The patch of the target that the binder covers is mostly greasy. Two helices supply small and aliphatic side chains, with a few hydroxyl groups among them, while a strand and two lysine-bearing loops border the patch. The target is the small subunit of phosphomevalonate dehydratase from Archaea, and the binder is a minibinder of 66 residues. Both the structures and the verdicts on binding below were computed, not measured in a laboratory.

Target sequence: MKHIQLKGRTISKGQVEGEAIVSHKPISFLGGVNDDGIIIDKENELYGKSIKDKIFVFPTGKGSTVGSYVIYALAKKGILKGIINSQCEVIVATGAILGKIPLVDNIDISKINNGDRVIINGDNGTIKLFKEE

Starting binder sequence: DKEEIEFMLEVVVIDIIELNKELKKIYKKKGYDEEDDEEFKELKQEMEILDYIMKRLLDEYFEENQ

The predicted pose of the binder on its target:
Amino acid sequence: MKHIQLKGRTISKGQVEGEAIVSHKPISFLGGVNDDGIIIDKENELYGKSIKDKIFVFPTGKGSTVGSYVIYALAKKGILKGIINSQCEVIVATGAILGKIPLVDNIDISKINNGDRVIINGDNGTIKLFKEE
Amino acid sequence: DKEEIEFMLEVVVIDIIELNKELKKIYKKKGYDEEDDEEFKELKQEMEILDYIMKRLLDEYFEENQ
């Protein structure tokens, strides 16, 4: 088994482990993710896929600040459990803090592939990333 | 303190949701015609102010972590 540790910045504290689901494009939570955690933006490579029970990895948020509430609601439903960003912006940061979702940014997300096992440590700003051989 | 900042963030998010509802009502009545709708322009400006406030609150929130 092979693992890599990445160091970033804590946006929202907490620890969580899960399988990574990775978008290489910015995410708008208002209009891009539905109430069940399905990606509904037809232009996103993850269109039709679920973020439920996964660690959601994407470069940054975009769109309406109403998206902070969408993130909060997904957190309260237990759908969204962890986020890793290249550079977190105000929409996602606010939603994660209010929803108590662990979030670390300043991570080179090109090192994370769909299906990788990931541990977010939002208490010290680290990501442990497990690679298949 | 952090709990107060989190409460203020929640209030800001609630205000954003209510403004978005008002913007939707204007879209329904007039479509996207801004020529004679000062209320629409005022609501858009309020959304920008709330975005700014949210950013200021986040800056303060991260200073409390130090």
């Amino acid at each position: 088994m092979k693992h890599i540790q990445l160091k970033g910045r804590t946006i929202s504290k907490g620890q969580v482990e899960g399988e990574a689901i990775v978008s290489h494009k910015p995410i708008s939570f208002l209009g891009g993710v539905n109430d069940d955690g399905i990606i509904i933006d037809k232009e996103n490579e993850l269109y039709g896929k679920s973020i439920k029970d996964k660690i959601f990895v994407f470069p940054t948020g975009k769109g309406s600040t109403v998206g902070s509430y969408v993130i909060y609601a997904l957190a309260k439903k237990g759908i969204l459990k962890g986020i890793i960003n290249s550079q977190c912006e105000v929409i996602v940061a606010t939603g994660a803090i209010l929803g108590k979702i662990p979030l670390v940014d300043n991570i080179d997300i090109s090192k994370i592939n769909n299906g990788d096992r990931v541990i977010i440590n939002g208490d010290n700003g680290t990501i442990k990333l497990f690679k298949e051989e | 303190d952090k709990e107060e900042i989190e409460f203020m963030l929640e209030v800001v998010v609630i205000d954003i949701i209510e403004l978005n509802k008002e913007l939707k009502k204007i879209y329904k009545k007039k479509g996207y015609d801004e020529e004679d709708d000062e209320e629409f322009k005022e609501l858009k400006q309020e959304m920008e102010i709330l975005d700014y406030i949210m950013k200021r609150l986040l800056d303060e929130y991260f200073e409390e972590n130090q």

In the model, two binder helices lay across the patch. From helix 1, L9 touched the target's T94, V13 its Y69 and L98, I16 its T65 and V66, I17 its Y69, and N20 its V66. E6 sat against I97, and K2 lay near K13, a like charge. From helix 2, D51 reached T65, M54 reached V90 and T94, K55 reached V90, L58 reached V90 and A93, Y61 reached I97, and F62 reached I11. Each variant below was compared with the parent sequence, meaning the best design up to that point.

The variant M54Q scored level with the parent sequence, which stayed in place. M54 had rested on the target's V90 and T94. Q54 kept both contacts and added hydrogen bonds to S68 and T94, while the binder's L9 lost its touch on T94. The new polar contacts may have made up for the lost greasy ones.

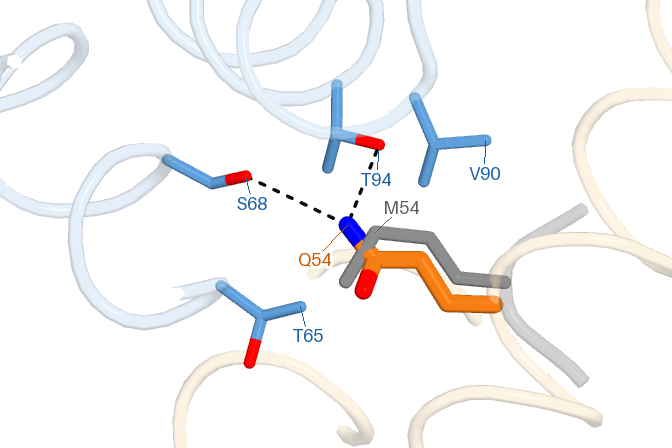
Close-up of M54Q, with the old side chain in gray, the new one in orange and the target's T65, S68, V90 and T94 in blue. Dashes in these pictures mark polar contacts in a single prediction; only those that persist from model to model count as bonds in the text.

At the same position, M54Y was predicted to destabilize the complex severely, and it was dropped. The methionine's place was against V90 and T94, but the model found no pose for Y54 that could be trusted, so its contacts cannot be read. One plausible reason is size: a rigid aromatic ring may not fit where a flexible chain did.

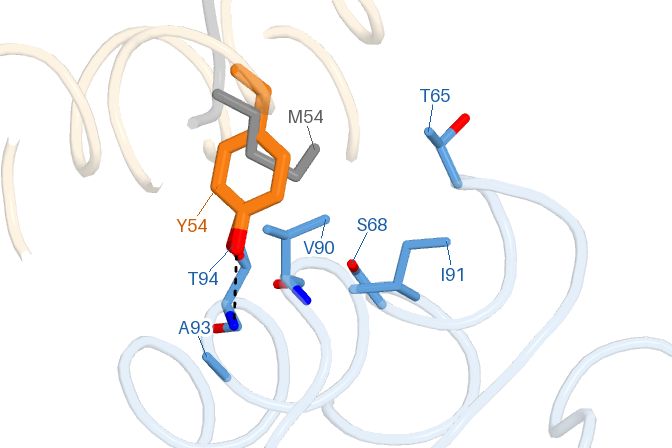
Close-up of M54Y near the target's T65, S68, V90, I91, A93 and T94.

One turn further along helix 2, L58V scored far above the parent sequence and became the new parent. L58 had touched the target's V90 and A93; V58 was modelled against V90 alone. Elsewhere, D51 gained a hydrogen bond to T65 and K55 let go of V90. This contact list is hardly richer, so it does not explain so large a gain. Perhaps the smaller side chain simply suited a tight spot.

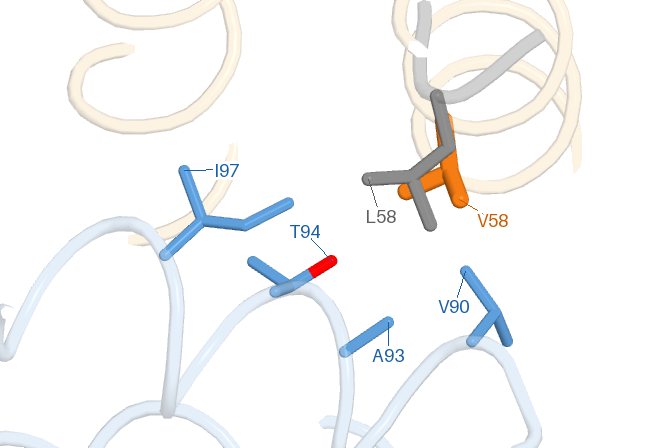
Close-up of L58V near the target's V90, A93, T94 and I97.

The double variant E4M + M54L was far less likely to bind, by the model, and the parent sequence was kept. Residue 4 made no steady contact with the target before or after. M54, which now touched T65, V90 and T94, became an L54 that touched only T65 and V90, and L9 also lost T94. Thinner coverage of T94 may have contributed, but the two mutations were not separated here.

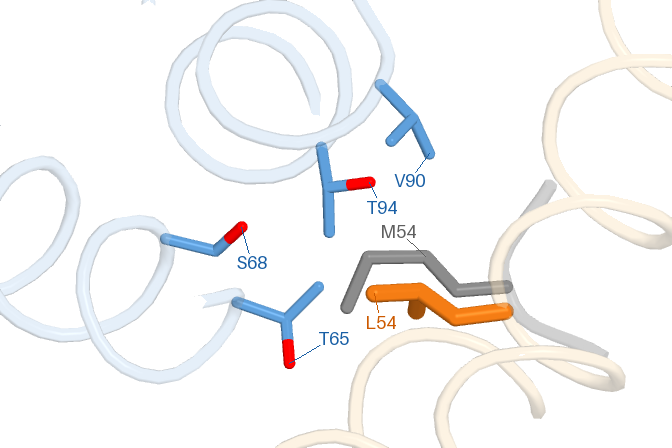
Close-up of M54L near the target's T65, S68, V90 and T94.

E10N + V13Y, both on helix 1, scored far below the parent sequence and went no further. E10 had only grazed the target's L98, whereas V13 had sat against Y69 and L98. Neither new side chain was placed with confidence. The bulk and hydroxyl of tyrosine may have been unwelcome where a small valine had been, though the pair leaves the blame undivided.

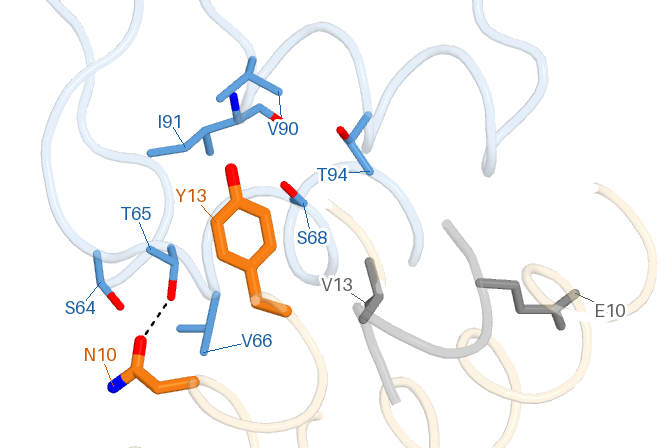
Close-up of V13Y and E10N near the target's S64, T65, V66, S68, V90, I91 and T94.

F62Q + N65L, near the end of helix 2, was predicted to stabilize the complex by a clear margin, and both mutations were carried forward. F62 had lain on the target's I11. Q62 stayed there and added a hydrogen bond to the backbone of I11. N65 had made no steady contact, while L65 rested on K13. L9 meanwhile moved its contact from T94 to I97. An added polar bond and an added greasy contact could each have helped; the variant cannot say which mattered more.

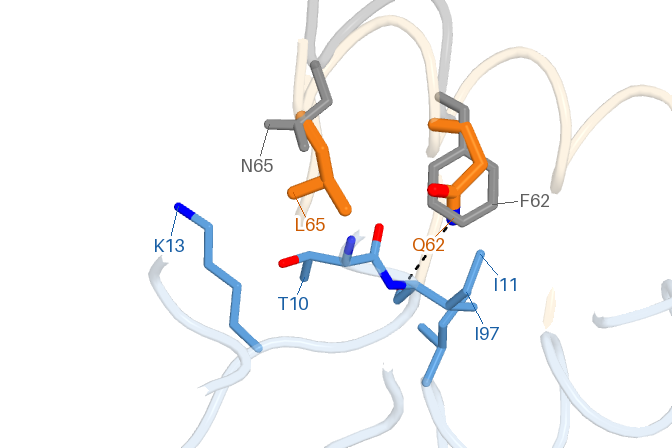
Close-up of F62Q and N65L near the target's T10, I11, K13 and I97.

Against this new parent, M54L + Y61H was far less likely to bind, by the model, and was set aside. M54 had covered the target's T65, V90 and T94, and Y61 had covered I97. No reliable pose emerged for either replacement. Histidine is smaller and more polar than tyrosine, which may suit greasy I97 poorly, but the leucine could equally have been at fault.

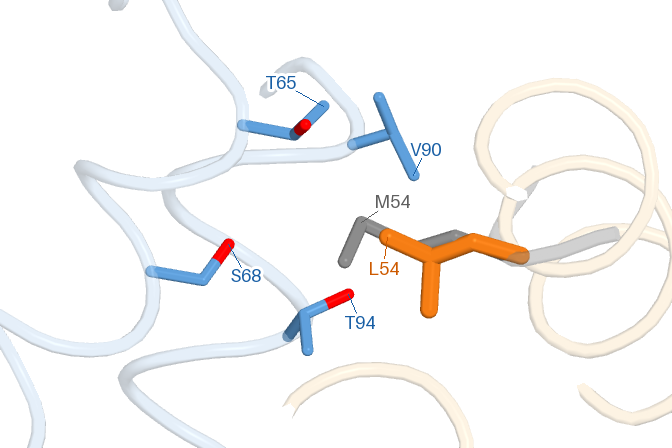
Close-up of M54L, laid onto the earlier design's pose, near the target's T65, S68, V90 and T94.

V58Y scored below the parent sequence, which was retained. Y58 still touched the target's V90 and A93, as V58 had. The losses were in its surroundings: L9 came away from I97 and L98, and Q62 lost its hydrogen bond to the backbone of I11. A bulky ring in a valine's place may have pushed its neighbors out of position.

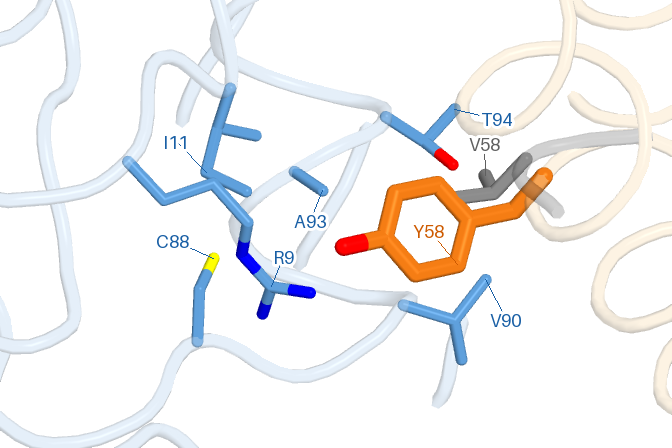
Close-up of V58Y near the target's R9, I11, C88, V90, A93 and T94.

Y61H, now tested by itself, was predicted to destabilize the complex severely and was rejected. H61 still lay against the target's I97, just as Y61 had, so the listed contacts do not account for the size of the drop. The smaller, more polar ring may simply have been a weaker partner for isoleucine.

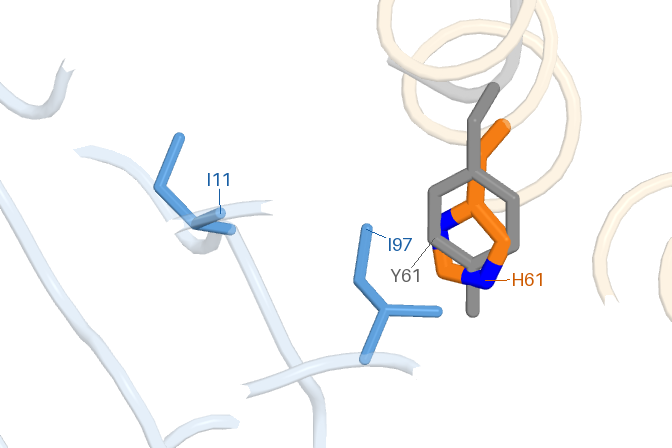
Close-up of Y61H near the target's I11 and I97.

L9F + V13F scored far below the parent sequence, which stayed as it was. L9 had rested on the target's I97 and L98, and V13 on Y69 and L98. Neither phenylalanine was given a dependable pose. Two large rings may have been too much for this part of helix 1, though the result does not show whether one alone would have been tolerated.

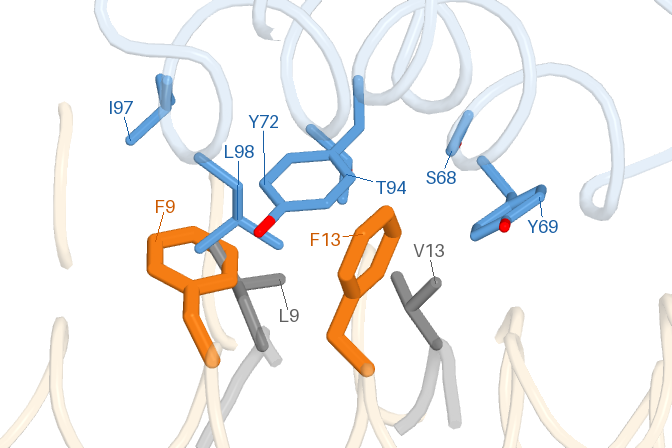
Close-up of V13F and L9F near the target's S68, Y69, Y72, T94, I97 and L98.

D51R left the predicted binding essentially unchanged, so the parent sequence was kept. D51 had touched the target's T65 and shared a hydrogen bond with it. R51 gave up that bond but kept the contact and reached I91 as well. The longer side chain's extra reach may have offset the lost bond, despite the reversal of charge.

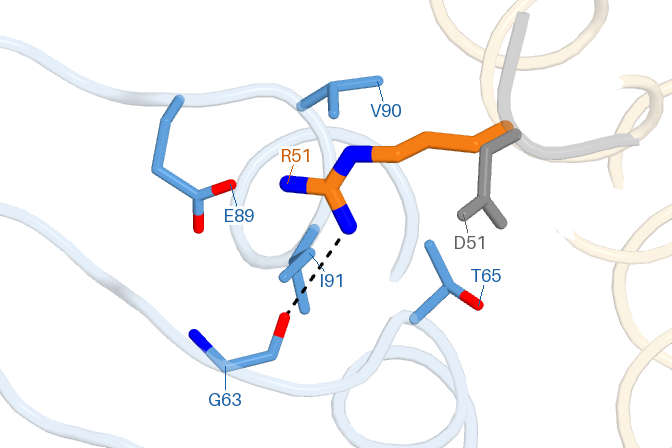
Close-up of D51R near the target's G63, T65, E89, V90 and I91.

V58F was less likely to bind, by the model, and was not adopted. F58 kept V58's contacts with the target's V90 and A93 and added I11. L9 exchanged L98 for T94, E10 came up against L98, and Q62 lost its hydrogen bond to the backbone of I11. More contact at residue 58 did not mean a better score; as with tyrosine, the ring's bulk may have disturbed the residues around it.

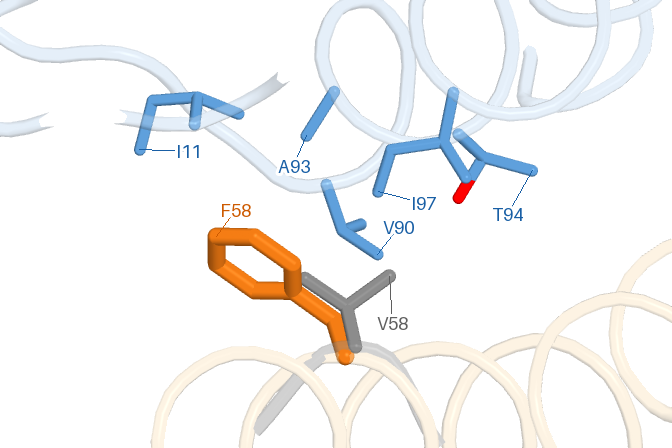
Close-up of V58F near the target's I11, V90, A93, T94 and I97.

E6Y + M54T was predicted to destabilize the complex severely, and the parent sequence remained. E6 had formed a salt bridge with the target's K100. Y6 replaced it with hydrogen bonds to K100 and the backbone of L98, plus contacts with I97 and L98. T54 kept V90 and T94 but lost T65, V13 lost Y69, and K2 again sat near the like-charged K13. Loss of the acid's charge opposite a lysine is one possible reason, and the shorter residue 54 is another.

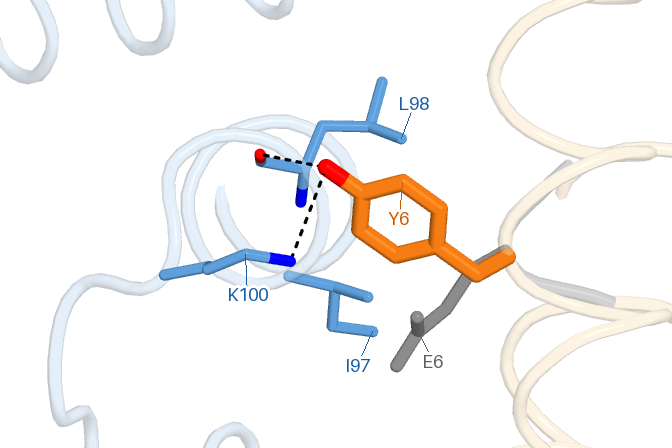
Close-up of E6Y near the target's I97, L98 and K100.

N20Y + R56K scored about the same as the parent sequence and replaced nothing. N20 had touched the target's V66; Y20 touched V66 and L30. Residue 56 made no steady contact either way. The wider reach of the tyrosine brought no visible benefit in this pairing.

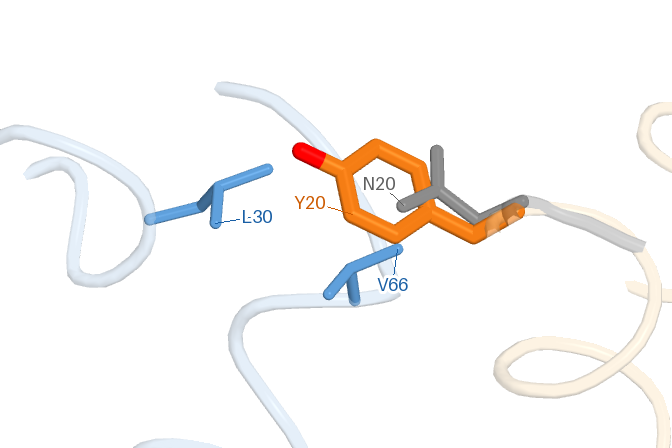
Close-up of N20Y near the target's L30 and V66.

N20Y + E48D also came out even with the parent sequence, which was kept. Y20 again spanned the target's V66 and L30, and residue 48 had no steady contact as glutamate or as aspartate. Shortening an acid that does not meet the target would be expected to matter little.

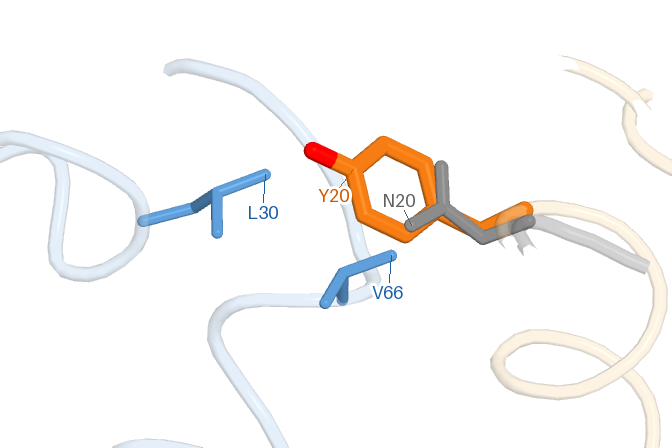
Close-up of N20Y near the target's L30 and V66, from the variant that also carried E48D.

N20Y alone was no more and no less likely to bind, by the model, and the parent sequence stood. The contacts were those already seen, with L30 added to V66. This isolates the mutation: the extra contact seems to be worth little, perhaps because it lies at the margin of the interface.

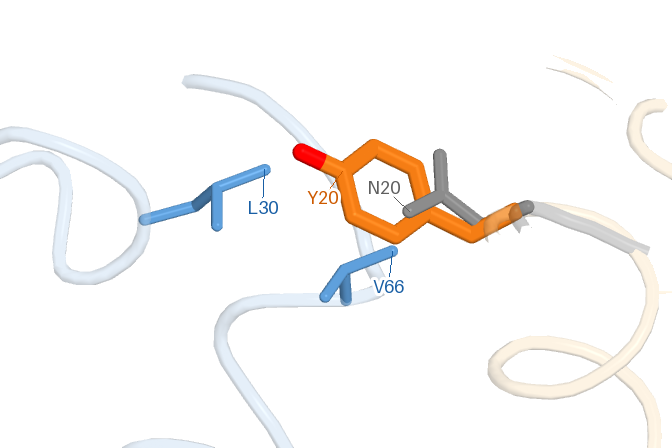
Close-up of N20Y as a single mutation near the target's L30 and V66.

D51N + Q62D matched the parent sequence without passing it, so neither mutation was kept. N51 preserved the hydrogen bond and contact with the target's T65. Q62 had bonded to the backbone of I11 and lain against that residue; D62 formed a salt bridge with R9 instead, while L65 picked up I11. Opposite charges at R9 may have compensated for what was lost at I11.

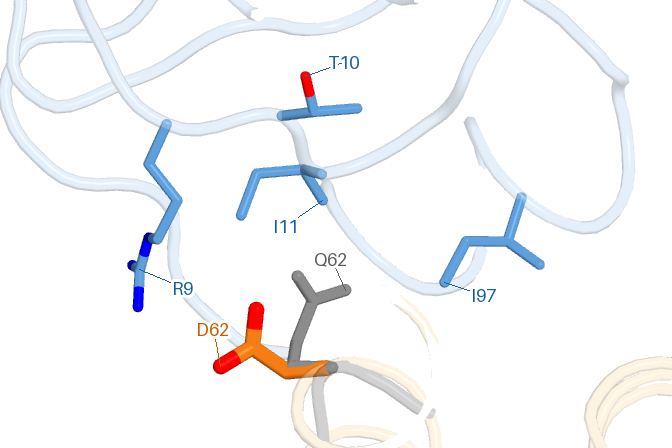
Close-up of Q62D near the target's R9, T10, I11 and I97.

L9V scored far below the parent sequence and was discarded. L9 had rested on the target's I97 and L98, and no trustworthy pose was found for V9. Valine is the shorter side chain and may not have filled the space that leucine did.

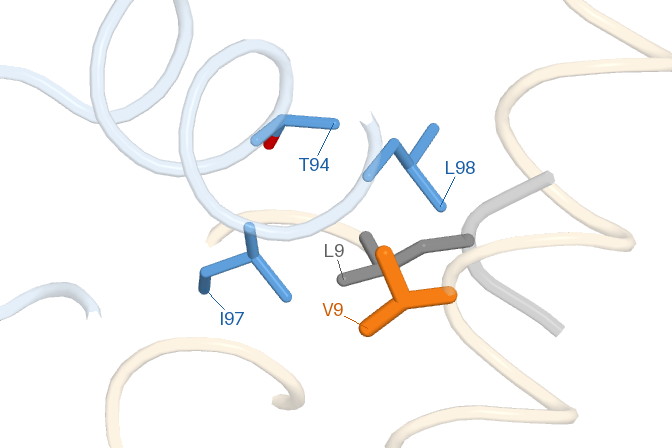
Close-up of L9V near the target's T94, I97 and L98.

I16V was predicted to destabilize the complex, and the parent sequence was retained. V16 still touched the target's T65 and V66, as I16 had. Around it, D51 lost its hydrogen bond to T65, M54 lost its contact with T65, and L9 gained T94. Valine is one carbon smaller than isoleucine, which may have loosened the fit near T65.

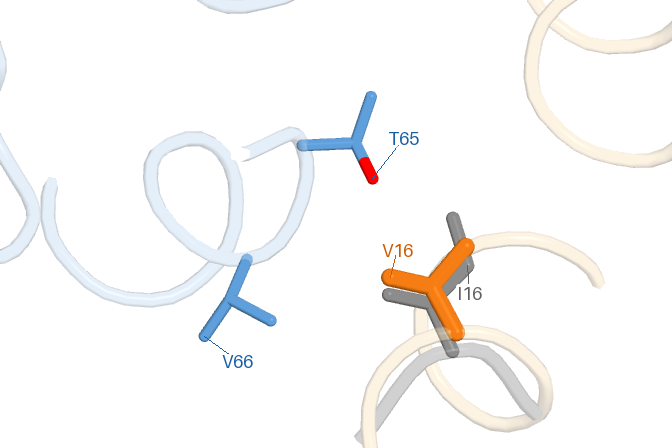
Close-up of I16V near the target's T65 and V66.

The overall best design was therefore the parent sequence set by F62Q + N65L, which also carried L58V. It scored far above the starting binder.

Final binder sequence: DKEEIEFMLEVVVIDIIELNKELKKIYKKKGYDEEDDEEFKELKQEMEILDYIMKRLVDEYQEELQ

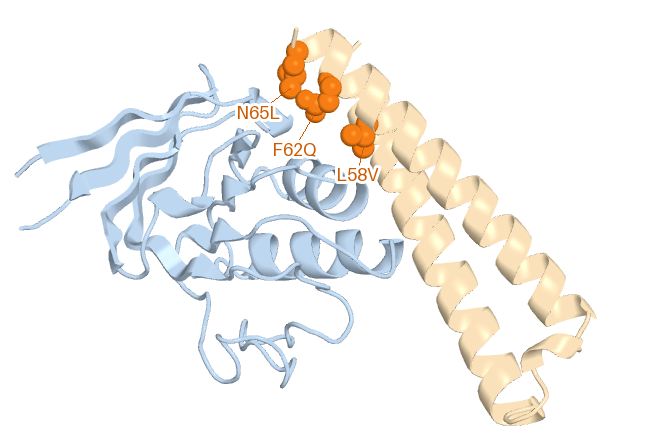
The whole final complex, with the target in pale blue, the binder in pale orange and the side chains that differ from the start as orange spheres.

What the predictions favor is a greasy core of closely matched side chains. On helix 1, L9 faces the target's I97 and L98, and valine there was far worse. I16 faces T65 and V66, where even the small step to valine cost something. V13 faces Y69 and L98; both aromatic replacements fared badly, but only alongside other mutations, so a preference for a small aliphatic residue is likely rather than shown. I17, against Y69, was never tested.

On helix 2, residue 58 should be a compact valine against V90 and A93, since leucine, tyrosine and phenylalanine all scored lower. Residue 61 should stay tyrosine against I97, rather than histidine. Residue 54 suits a flexible chain: methionine and glutamine scored alike in the starting design, and tyrosine was far worse. Leucine and threonine appeared there only in failing combinations, so they remain in doubt.

The rim asks for polar or charged groups. An acid at residue 6 can pair with K100, though its value was not isolated. Residue 62 can be glutamine, bonding to I11, or probably aspartate, pairing with R9. Leucine at 65 came in with the favorable glutamine and rests on K13. Residues 20 and 51 tolerated change, so they offer little predicted gain. Above all, the model warns against aromatic bulk at 54 and 58, and against counting contacts as if more were always better.